Fitting an antibody to the carrier domain of prosolanapyrone synthase

The surface this antibody covers is a patchwork of helices and connecting loops, with aromatic and aliphatic side chains lying among acidic ones. It belongs to the carrier domain of prosolanapyrone synthase from Alternaria solani. All structures and binding outcomes described here are computed, not measured.

The target sequence is: RTVALVTDAIVKTVAQMLFVDASGVDASRTVADYGVDSLIAAELRNWFNVAFGADVSMLEMLDTATSMKILANKIVDGA

The starting antibody Fv is: VH: EVQLQQSGAELVKPGASVKLSCTASGFTSLGHPIHWVKQRPEQGLEWIGRILIYKGIIKYDPKFQGKATITADTSSNAAYLQLSSLTSEDTAVYFCARLTSGRAYWGQGTLVTVSS VL: DIVLTQSPASLAVSLGQRATISCRASESLTDDYFTNLHWYQQKPGQPPKLLIYRASKLESGIPTRFSGSGSRTDFTLTINPVEADDVATYYCQQGDSSSNAFGGGTKLEIK

Predicted structure:
Amino acid sequence: RTVALVTDAIVKTVAQMLFVDASGVDASRTVADYGVDSLIAAELRNWFNVAFGADVSMLEMLDTATSMKILANKIVDGA
Amino acid sequence: EVQLQQSGAELVKPGASVKLSCTASGFTSLGHPIHWVKQRPEQGLEWIGRILIYKGIIKYDPKFQGKATITADTSSNAAYLQLSSLTSEDTAVYFCARLTSGRAYWGQGTLVTVSS
Amino acid sequence: DIVLTQSPASLAVSLGQRATISCRASESLTDDYFTNLHWYQQKPGQPPKLLIYRASKLESGIPTRFSGSGSRTDFTLTINPVEADDVATYYCQQGDSSSNAFGGGTKLEIK
């Protein structure tokens, strides 16, 4: 698994949950920038666990400095 | 709280155009598209299309290509639906909505009546 | 384009009984991780209200007598027991990053 592949998967999953084209989701932005609420965040946490075996906290996901690319790096490093 | 306020009812003549508005309030986040949905009297719901306001990314149901034009104004956090070449088939309530997996916020609907 | 076919078009059920509403999709709505089928309730003069998302997940504030099941192309909304407040039209909806569609609706009445 590479950071690029994990980043693309995160972007596509966020786009699916928001009902937008993947081109509407920038990996350099945070999940919180896209108005992800606690329900969508909980579903993303479950998806991170099922897809990657990763345990991403709500605090990490909602952090204003943690872009989707940074999340991907954490997943690759923690795997 | 997320609220969607729609413009008032329209009474228009066949062949004219109309522009409906939908203004979101209660937050200023990226990434939530505004959807437009048509419902003719005593009929079902028809998805027209959506717009992602901050990027201007639009998708239409093919049935509404050429009939509907969706636009947005980022500064006012508003989306617009323009309907052209109106006929009696366009008489309906038009809803705007913010639809995501697990969340749905609907405007009150705007009645458009096309009458000669 | 995905077509959603609901059945029946109308349904009359006695209070306290079970109502079952079907939605069939023209192609699979289930991927490796998600099922992109949702259920809405609409009463006259009101906008639709989300009941069930991702086929089986109950929206906040919705009574547990509403439930959803199914996968891929065949989906069911169950109301058990039916109460007077449930008189409405019910729609299935497919929504994801690529497309959106509504089923034709099922009108529930009390007999």

HC and LC mark the antibody's heavy and light chains, each numbered sequentially, and residues without a chain label belong to the target. At the start, the HC binding loops, or CDRs, cover much of the stretch from Met17 to Gly24 and reach Tyr34 and Asp37. The LC meets helical residues including Thr13, Glu43 and Trp47, and both chains touch Phe19. Each round edits the reference, meaning the best design so far, and is compared with it.

Problem: In round 1, what does HC L52W do in CDR-H2?

Solution: Computed binding goes up, and this design becomes the reference. HC Leu52 rests against Val20 and Gly24, while tryptophan keeps both and extends to Val25 and Tyr34. The broad indole ring probably fills this patch more completely, enough to outweigh the hydrogen bonds that nearby HC Tyr54 loses to Gly24 and Tyr34.

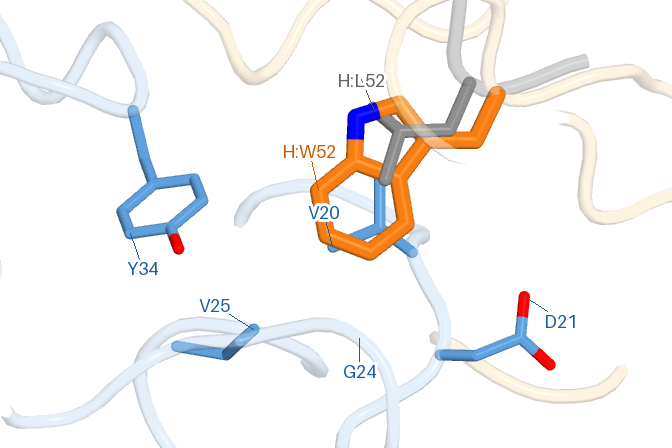
HC L52W is shown with Val20, Gly24, Val25 and Tyr34, with the old side chain gray, the new one orange and target residues blue. Here and below, any dashes link polar atoms that lie close in one sampled model; the text counts only contacts that most of the models share.

Problem: Round 2 pairs HC L30S in CDR-H1 with LC Y33H in CDR-L1. How does it fare?

Solution: Computed binding goes down sharply. HC Leu30 lies against Arg29, Asp33 and Tyr34 and shares a backbone hydrogen bond with Asp33, whereas serine holds no lasting contact. Histidine at LC 33 keeps Val50 but gives up Trp47 and Ala51. Both edits remove nonpolar surface, so either could be responsible, and neither is kept.

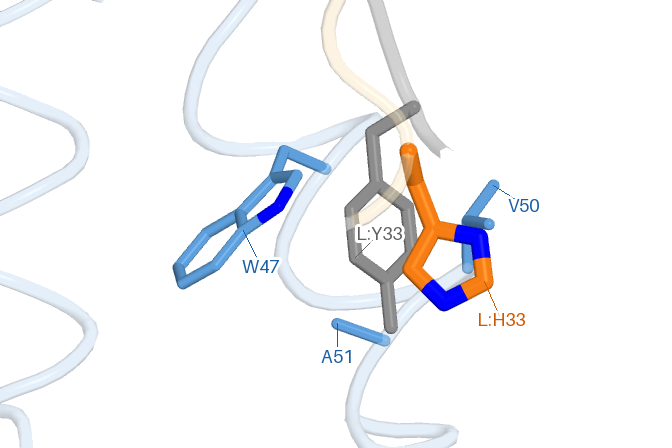
LC Y33H is shown beside Trp47, Val50 and Ala51.

Problem: What follows from LC F34W/G95A, in CDR-L1 and CDR-L3, in round 3?

Solution: The pair is expected to enhance affinity, and both edits join the reference. Tryptophan retains the phenylalanine's contacts with Thr13 and Trp47 and adds Met17 and Glu43. LC Gly95 only grazes Phe19, but alanine sets a methyl group against the ring. Each plausibly fills spare room, though their shares cannot be separated.

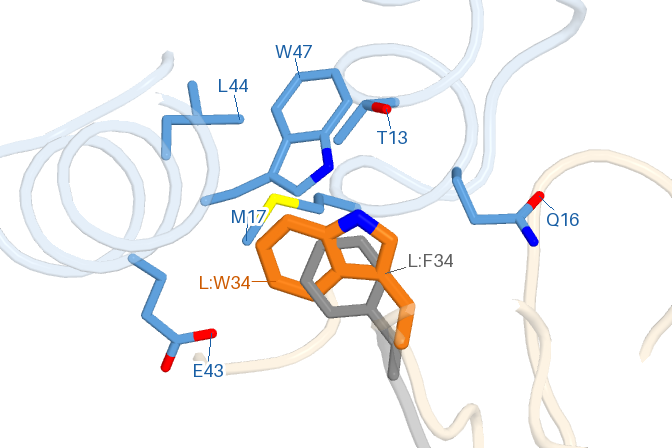
LC F34W appears among Thr13, Met17, Glu43 and Trp47.

Problem: Round 4 changes the same positions with LC W34M/A95K. What happens?

Solution: Computed binding goes down, so the reference stands. Methionine touches Gln16 and Met17 but leaves Thr13, Glu43 and Trp47. Lysine still meets Phe19, although it brings a charge close to a nonpolar ring, which may be costly. LC His38 also loses Phe19, and LC Ser97 loses its hydrogen bonds to Gln16.

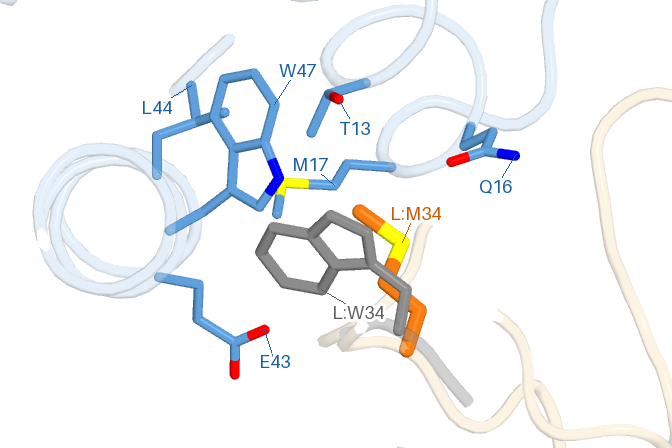
LC W34M is drawn with Thr13, Gln16, Met17, Glu43 and Trp47.

Problem: How does round 5, HC S29L in CDR-H1 with LC W34F, compare?

Solution: It is expected to reduce affinity and is set aside. HC Ser29 skims the stretch from Ala32 to Gly35. Leucine finds no stable partner there, and neighboring HC Leu30 loses its packing against Arg29, Asp33 and Tyr34. Restoring phenylalanine at LC 34 drops the Glu43 contact, so the cost could come from either chain.

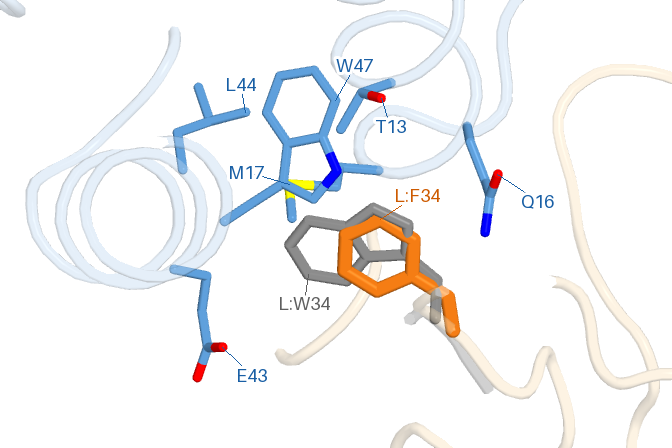
LC W34F is shown near Thr13, Met17, Glu43 and Trp47.

Problem: Round 6 makes a single edit in CDR-H3, HC L99D. What is its effect?

Solution: Computed binding falls steeply, and the leucine stays. HC Leu99 sits against Phe19, while aspartate only brushes Leu18 and Phe19. Other residues in the loop lose contacts with Leu18, Phe19 and Leu39. A carboxylate is expensive to remove from water, and these nonpolar neighbors probably offer it little in return.

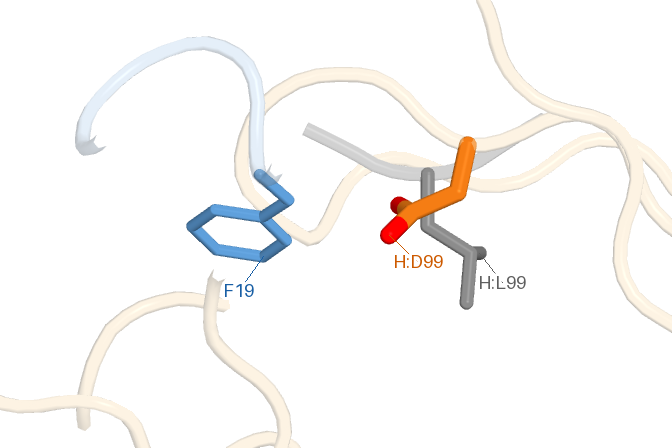
HC L99D is shown next to Phe19.

Problem: What comes of HC G31S in CDR-H1 with LC Y33R in round 7?

Solution: The combination is expected to reduce affinity greatly and is dropped. HC Gly31 has a backbone hydrogen bond to Tyr34 that serine does not maintain, and HC Leu30 loses Tyr34 too. Arginine at LC 33 reaches Val50 but no longer Trp47. A disturbed HC loop and a missing aromatic contact are both plausible causes.

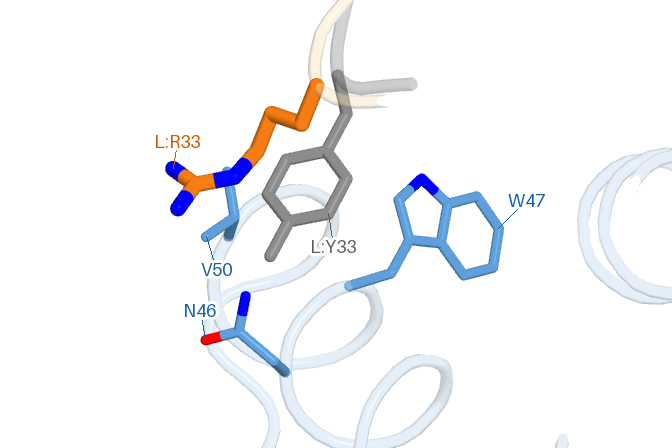
LC Y33R appears with Asn46, Trp47 and Val50.

Problem: Round 8 combines HC Y54W in CDR-H2 with LC Y33L. Which way does it go?

Solution: Computed binding goes down, leaving the reference unchanged. HC 54 trades a hydrogen bond with Arg29 for simple packing against it. Leucine at LC 33 keeps Trp47 and Val50 and adds Ala51, as suits a nonpolar side chain. Losses elsewhere may contribute: the salt bridge from HC Lys59 to Asp21 disappears, as do contacts with Glu43 and Leu39.

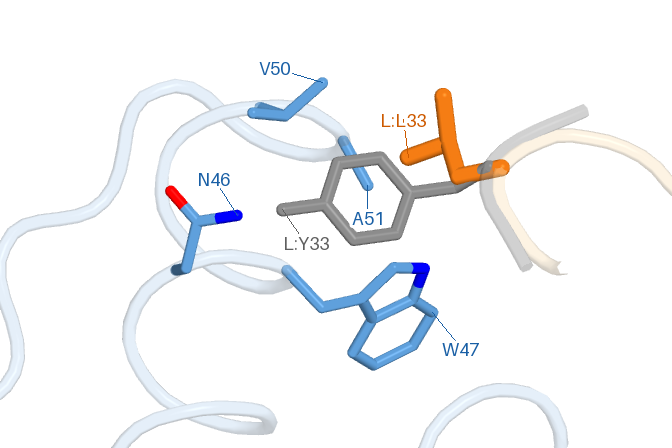
LC Y33L is drawn beside Trp47, Val50 and Ala51.

Problem: What does LC Y33T/A95H do in round 9?

Solution: It is expected to reduce affinity, and neither edit is retained. The short threonine hardly reaches Trp47 and loses Val50. Histidine keeps the alanine's contact with Phe19 and adds Gln16, but LC Trp34 parts from Glu43 and Trp47. Thinner coverage of Trp47 is a reasonable explanation.

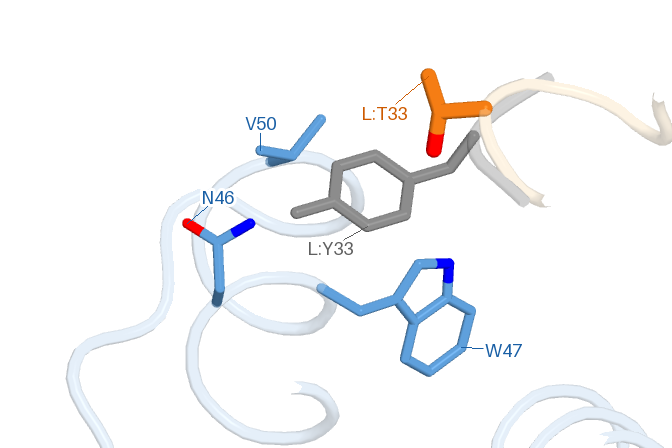
LC Y33T is shown with Asn46, Trp47 and Val50.

Problem: Round 10 brings HC P33A/T100R, in CDR-H1 and CDR-H3. What is the result?

Solution: Computed binding goes up, and both edits enter the reference. Arginine preserves the threonine's contact with Leu18 and is long enough to hydrogen bond to the backbone of Tyr34 and Gly35. Alanine touches Val20 more lightly than proline does, while HC Arg50 gains contact there. The new hydrogen bonds may help, but neither edit is tested alone.

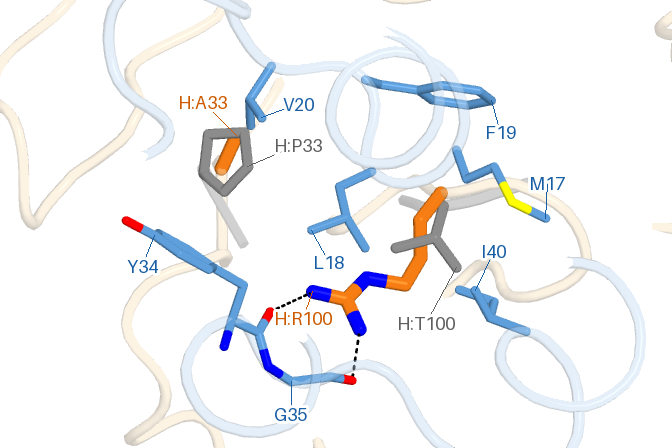
HC P33A/T100R appears with Leu18, Phe19, Val20, Tyr34 and Gly35.

Problem: How does HC S101V in CDR-H3, together with LC W34Y, fare in round 11?

Solution: Computed binding stays about level, so the reference holds. Valine keeps the serine's backbone hydrogen bond and packing with Met17 and adds Phe19. Tyrosine at LC 34 retains only Met17, shedding Thr13, Glu43 and Trp47, while LC Lys57 forms a salt bridge with Glu43. Gains and losses may cancel.

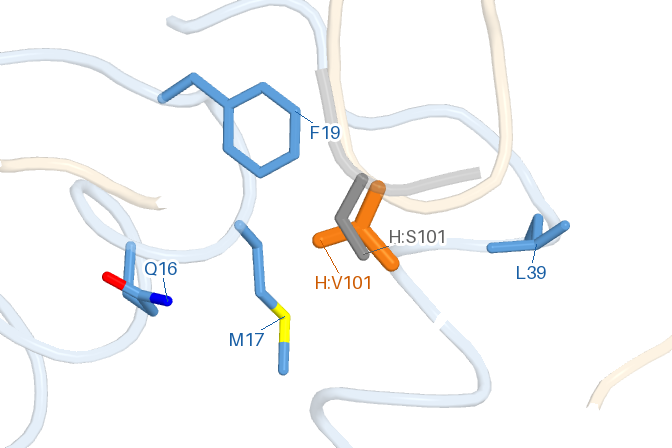
HC S101V is drawn with Gln16, Met17, Phe19 and Leu39.

Problem: Round 12 places HC S101T/R103L in CDR-H3. What changes?

Solution: Expected affinity is essentially unchanged, and the edits are not adopted. Threonine keeps the Met17 contacts, adds a hydrogen bond to that residue's backbone and touches Ile40. Leucine loses the arginine's salt bridge with Asp37 and its contact with Leu39. HC Arg100 now pairs with Asp37, which may cushion the loss.

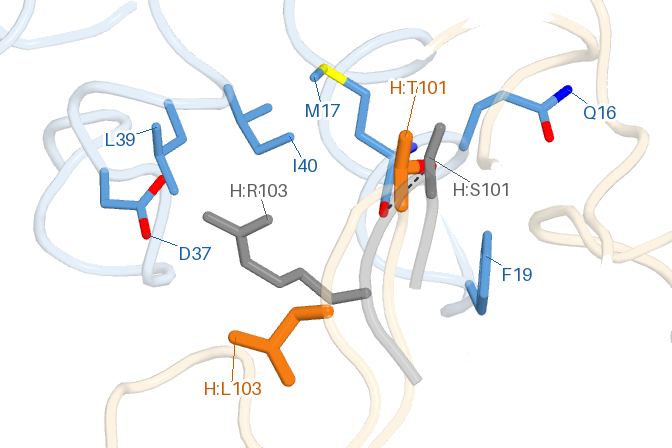
HC S101T/R103L is shown with Met17, Asp37, Leu39 and Ile40.

Problem: What happens in round 13, with HC L99E in CDR-H3 and LC S97R in CDR-L3?

Solution: Computed binding goes down by a wide margin, and the reference remains. Beforehand, HC Leu99 contacts Phe19 and LC Ser97 contacts Ala15. The edited antibody cannot be placed reliably on the target, so no new contacts explain the result. An acid near Phe19 would echo round 6, though the bulky arginine may also matter.

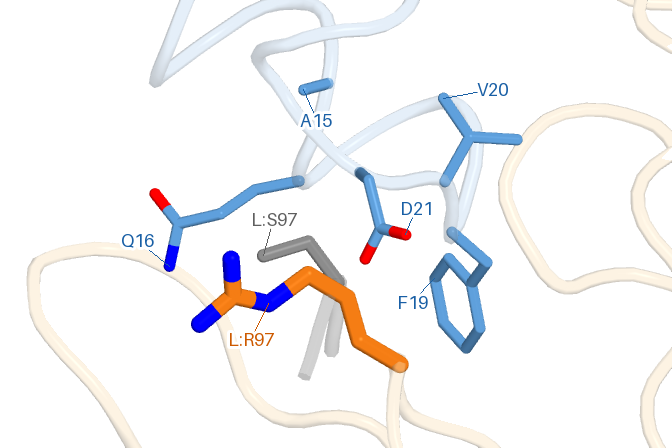
LC S97R is drawn with Ala15, Gln16, Phe19, Val20 and Asp21.

Problem: Round 14 joins HC R100V to LC D96T in CDR-L3. How does it compare?

Solution: There is little change in computed binding, and neither edit is carried forward. Valine still meets Leu18 but cannot make the arginine's hydrogen bonds to Tyr34 and Gly35. Threonine lies against Gln16, as aspartate does. This suggests those hydrogen bonds are dispensable here, and cautions against crediting them for round 10.

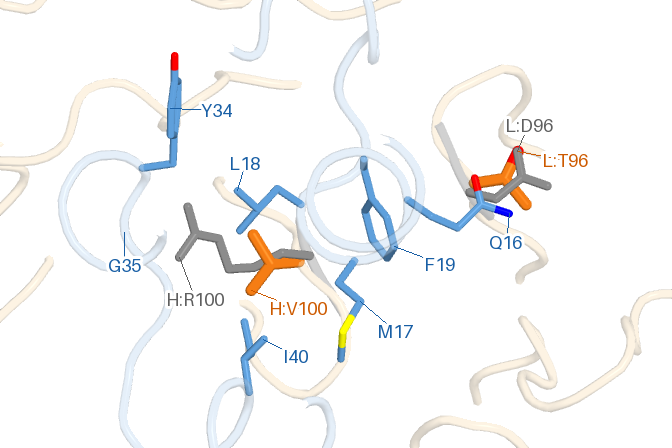
HC R100V and LC D96T appear with Gln16, Leu18, Tyr34 and Gly35.

Problem: What do HC R103F and the framework edit LC Y53F do in round 15?

Solution: Affinity is expected to stay about the same, and the reference is kept. Phenylalanine at HC 103 lets go of Asp37 and Leu39, and the contact between LC 53 and Leu39 becomes faint. As in round 12, HC Arg100 picks up Asp37, suggesting that either arginine can serve this acid.

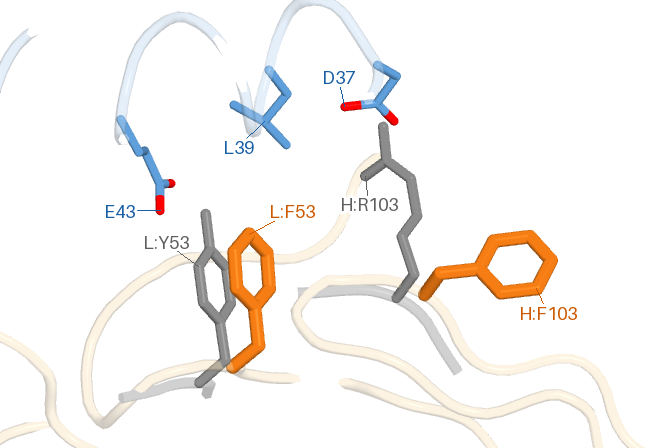
LC Y53F and HC R103F are shown with Asp37, Leu39 and Glu43.

Problem: Round 16 pairs HC L99N with LC Y33K. What is the outcome?

Solution: These edits are expected to reduce affinity substantially and are discarded. Asparagine still touches Phe19, but its polar amide is probably a poorer partner for the ring than leucine. Lysine keeps Val50 and loses Trp47, like histidine and arginine before it. Either edit could account for the drop.

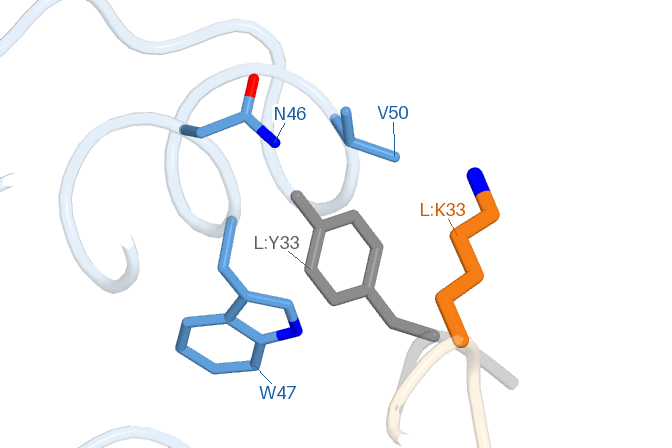
LC Y33K is drawn beside Asn46, Trp47 and Val50.

The best design overall comes from round 10 and carries HC P33A/L52W/T100R with LC F34W/G95A. Its computed binding is far above that of the start, and its interface is predicted with confidence.

Its sequence is: VH: EVQLQQSGAELVKPGASVKLSCTASGFTSLGHAIHWVKQRPEQGLEWIGRIWIYKGIIKYDPKFQGKATITADTSSNAAYLQLSSLTSEDTAVYFCARLRSGRAYWGQGTLVTVSS VL: DIVLTQSPASLAVSLGQRATISCRASESLTDDYWTNLHWYQQKPGQPPKLLIYRASKLESGIPTRFSGSGSRTDFTLTINPVEADDVATYYCQQADSSSNAFGGGTKLEIK

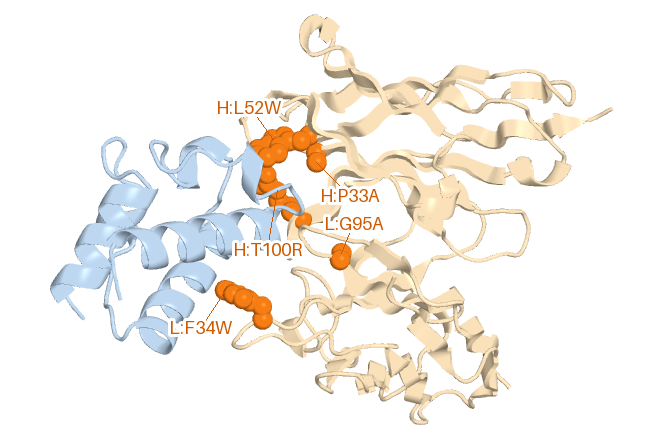
The whole final complex shows the target in pale blue and the antibody in pale orange, with side chains that differ from the start as orange spheres.

The predictions favor a nonpolar setting for Phe19, with leucine at HC 99 and a small alanine at LC 95. Aspartate at HC 99 is enough by itself to cut computed binding sharply, and designs containing glutamate or asparagine there fare similarly. Designs with lysine or histidine at LC 95 also lose ground, though each carries another edit.

They also favor broad aromatic side chains on either side of that center. HC Trp52, spanning Val20, Gly24, Val25 and Tyr34, is the one gain traced to a single edit. Tyrosine is preferred at LC 33, against Trp47 and Val50: every design replacing it does worse, especially those with histidine, arginine or lysine, although none isolates the change. Tryptophan suits LC 34, with tyrosine tolerated alongside HC S101V. In CDR-H1, the results support keeping HC Ser29, HC Leu30 and HC Gly31 near Asp33 and Tyr34.

The rest of CDR-H3 appears more forgiving. In the pairs tried, HC 100 accepts arginine or valine against Leu18, HC 101 accepts serine, threonine or valine with its backbone bond to Met17 intact, and HC Arg103 is replaceable when HC Arg100 can meet Asp37. Overall, the predictions favor covering the target's nonpolar patches closely and avoiding new charged or polar side chains at the positions that cradle Phe19 and at LC 33.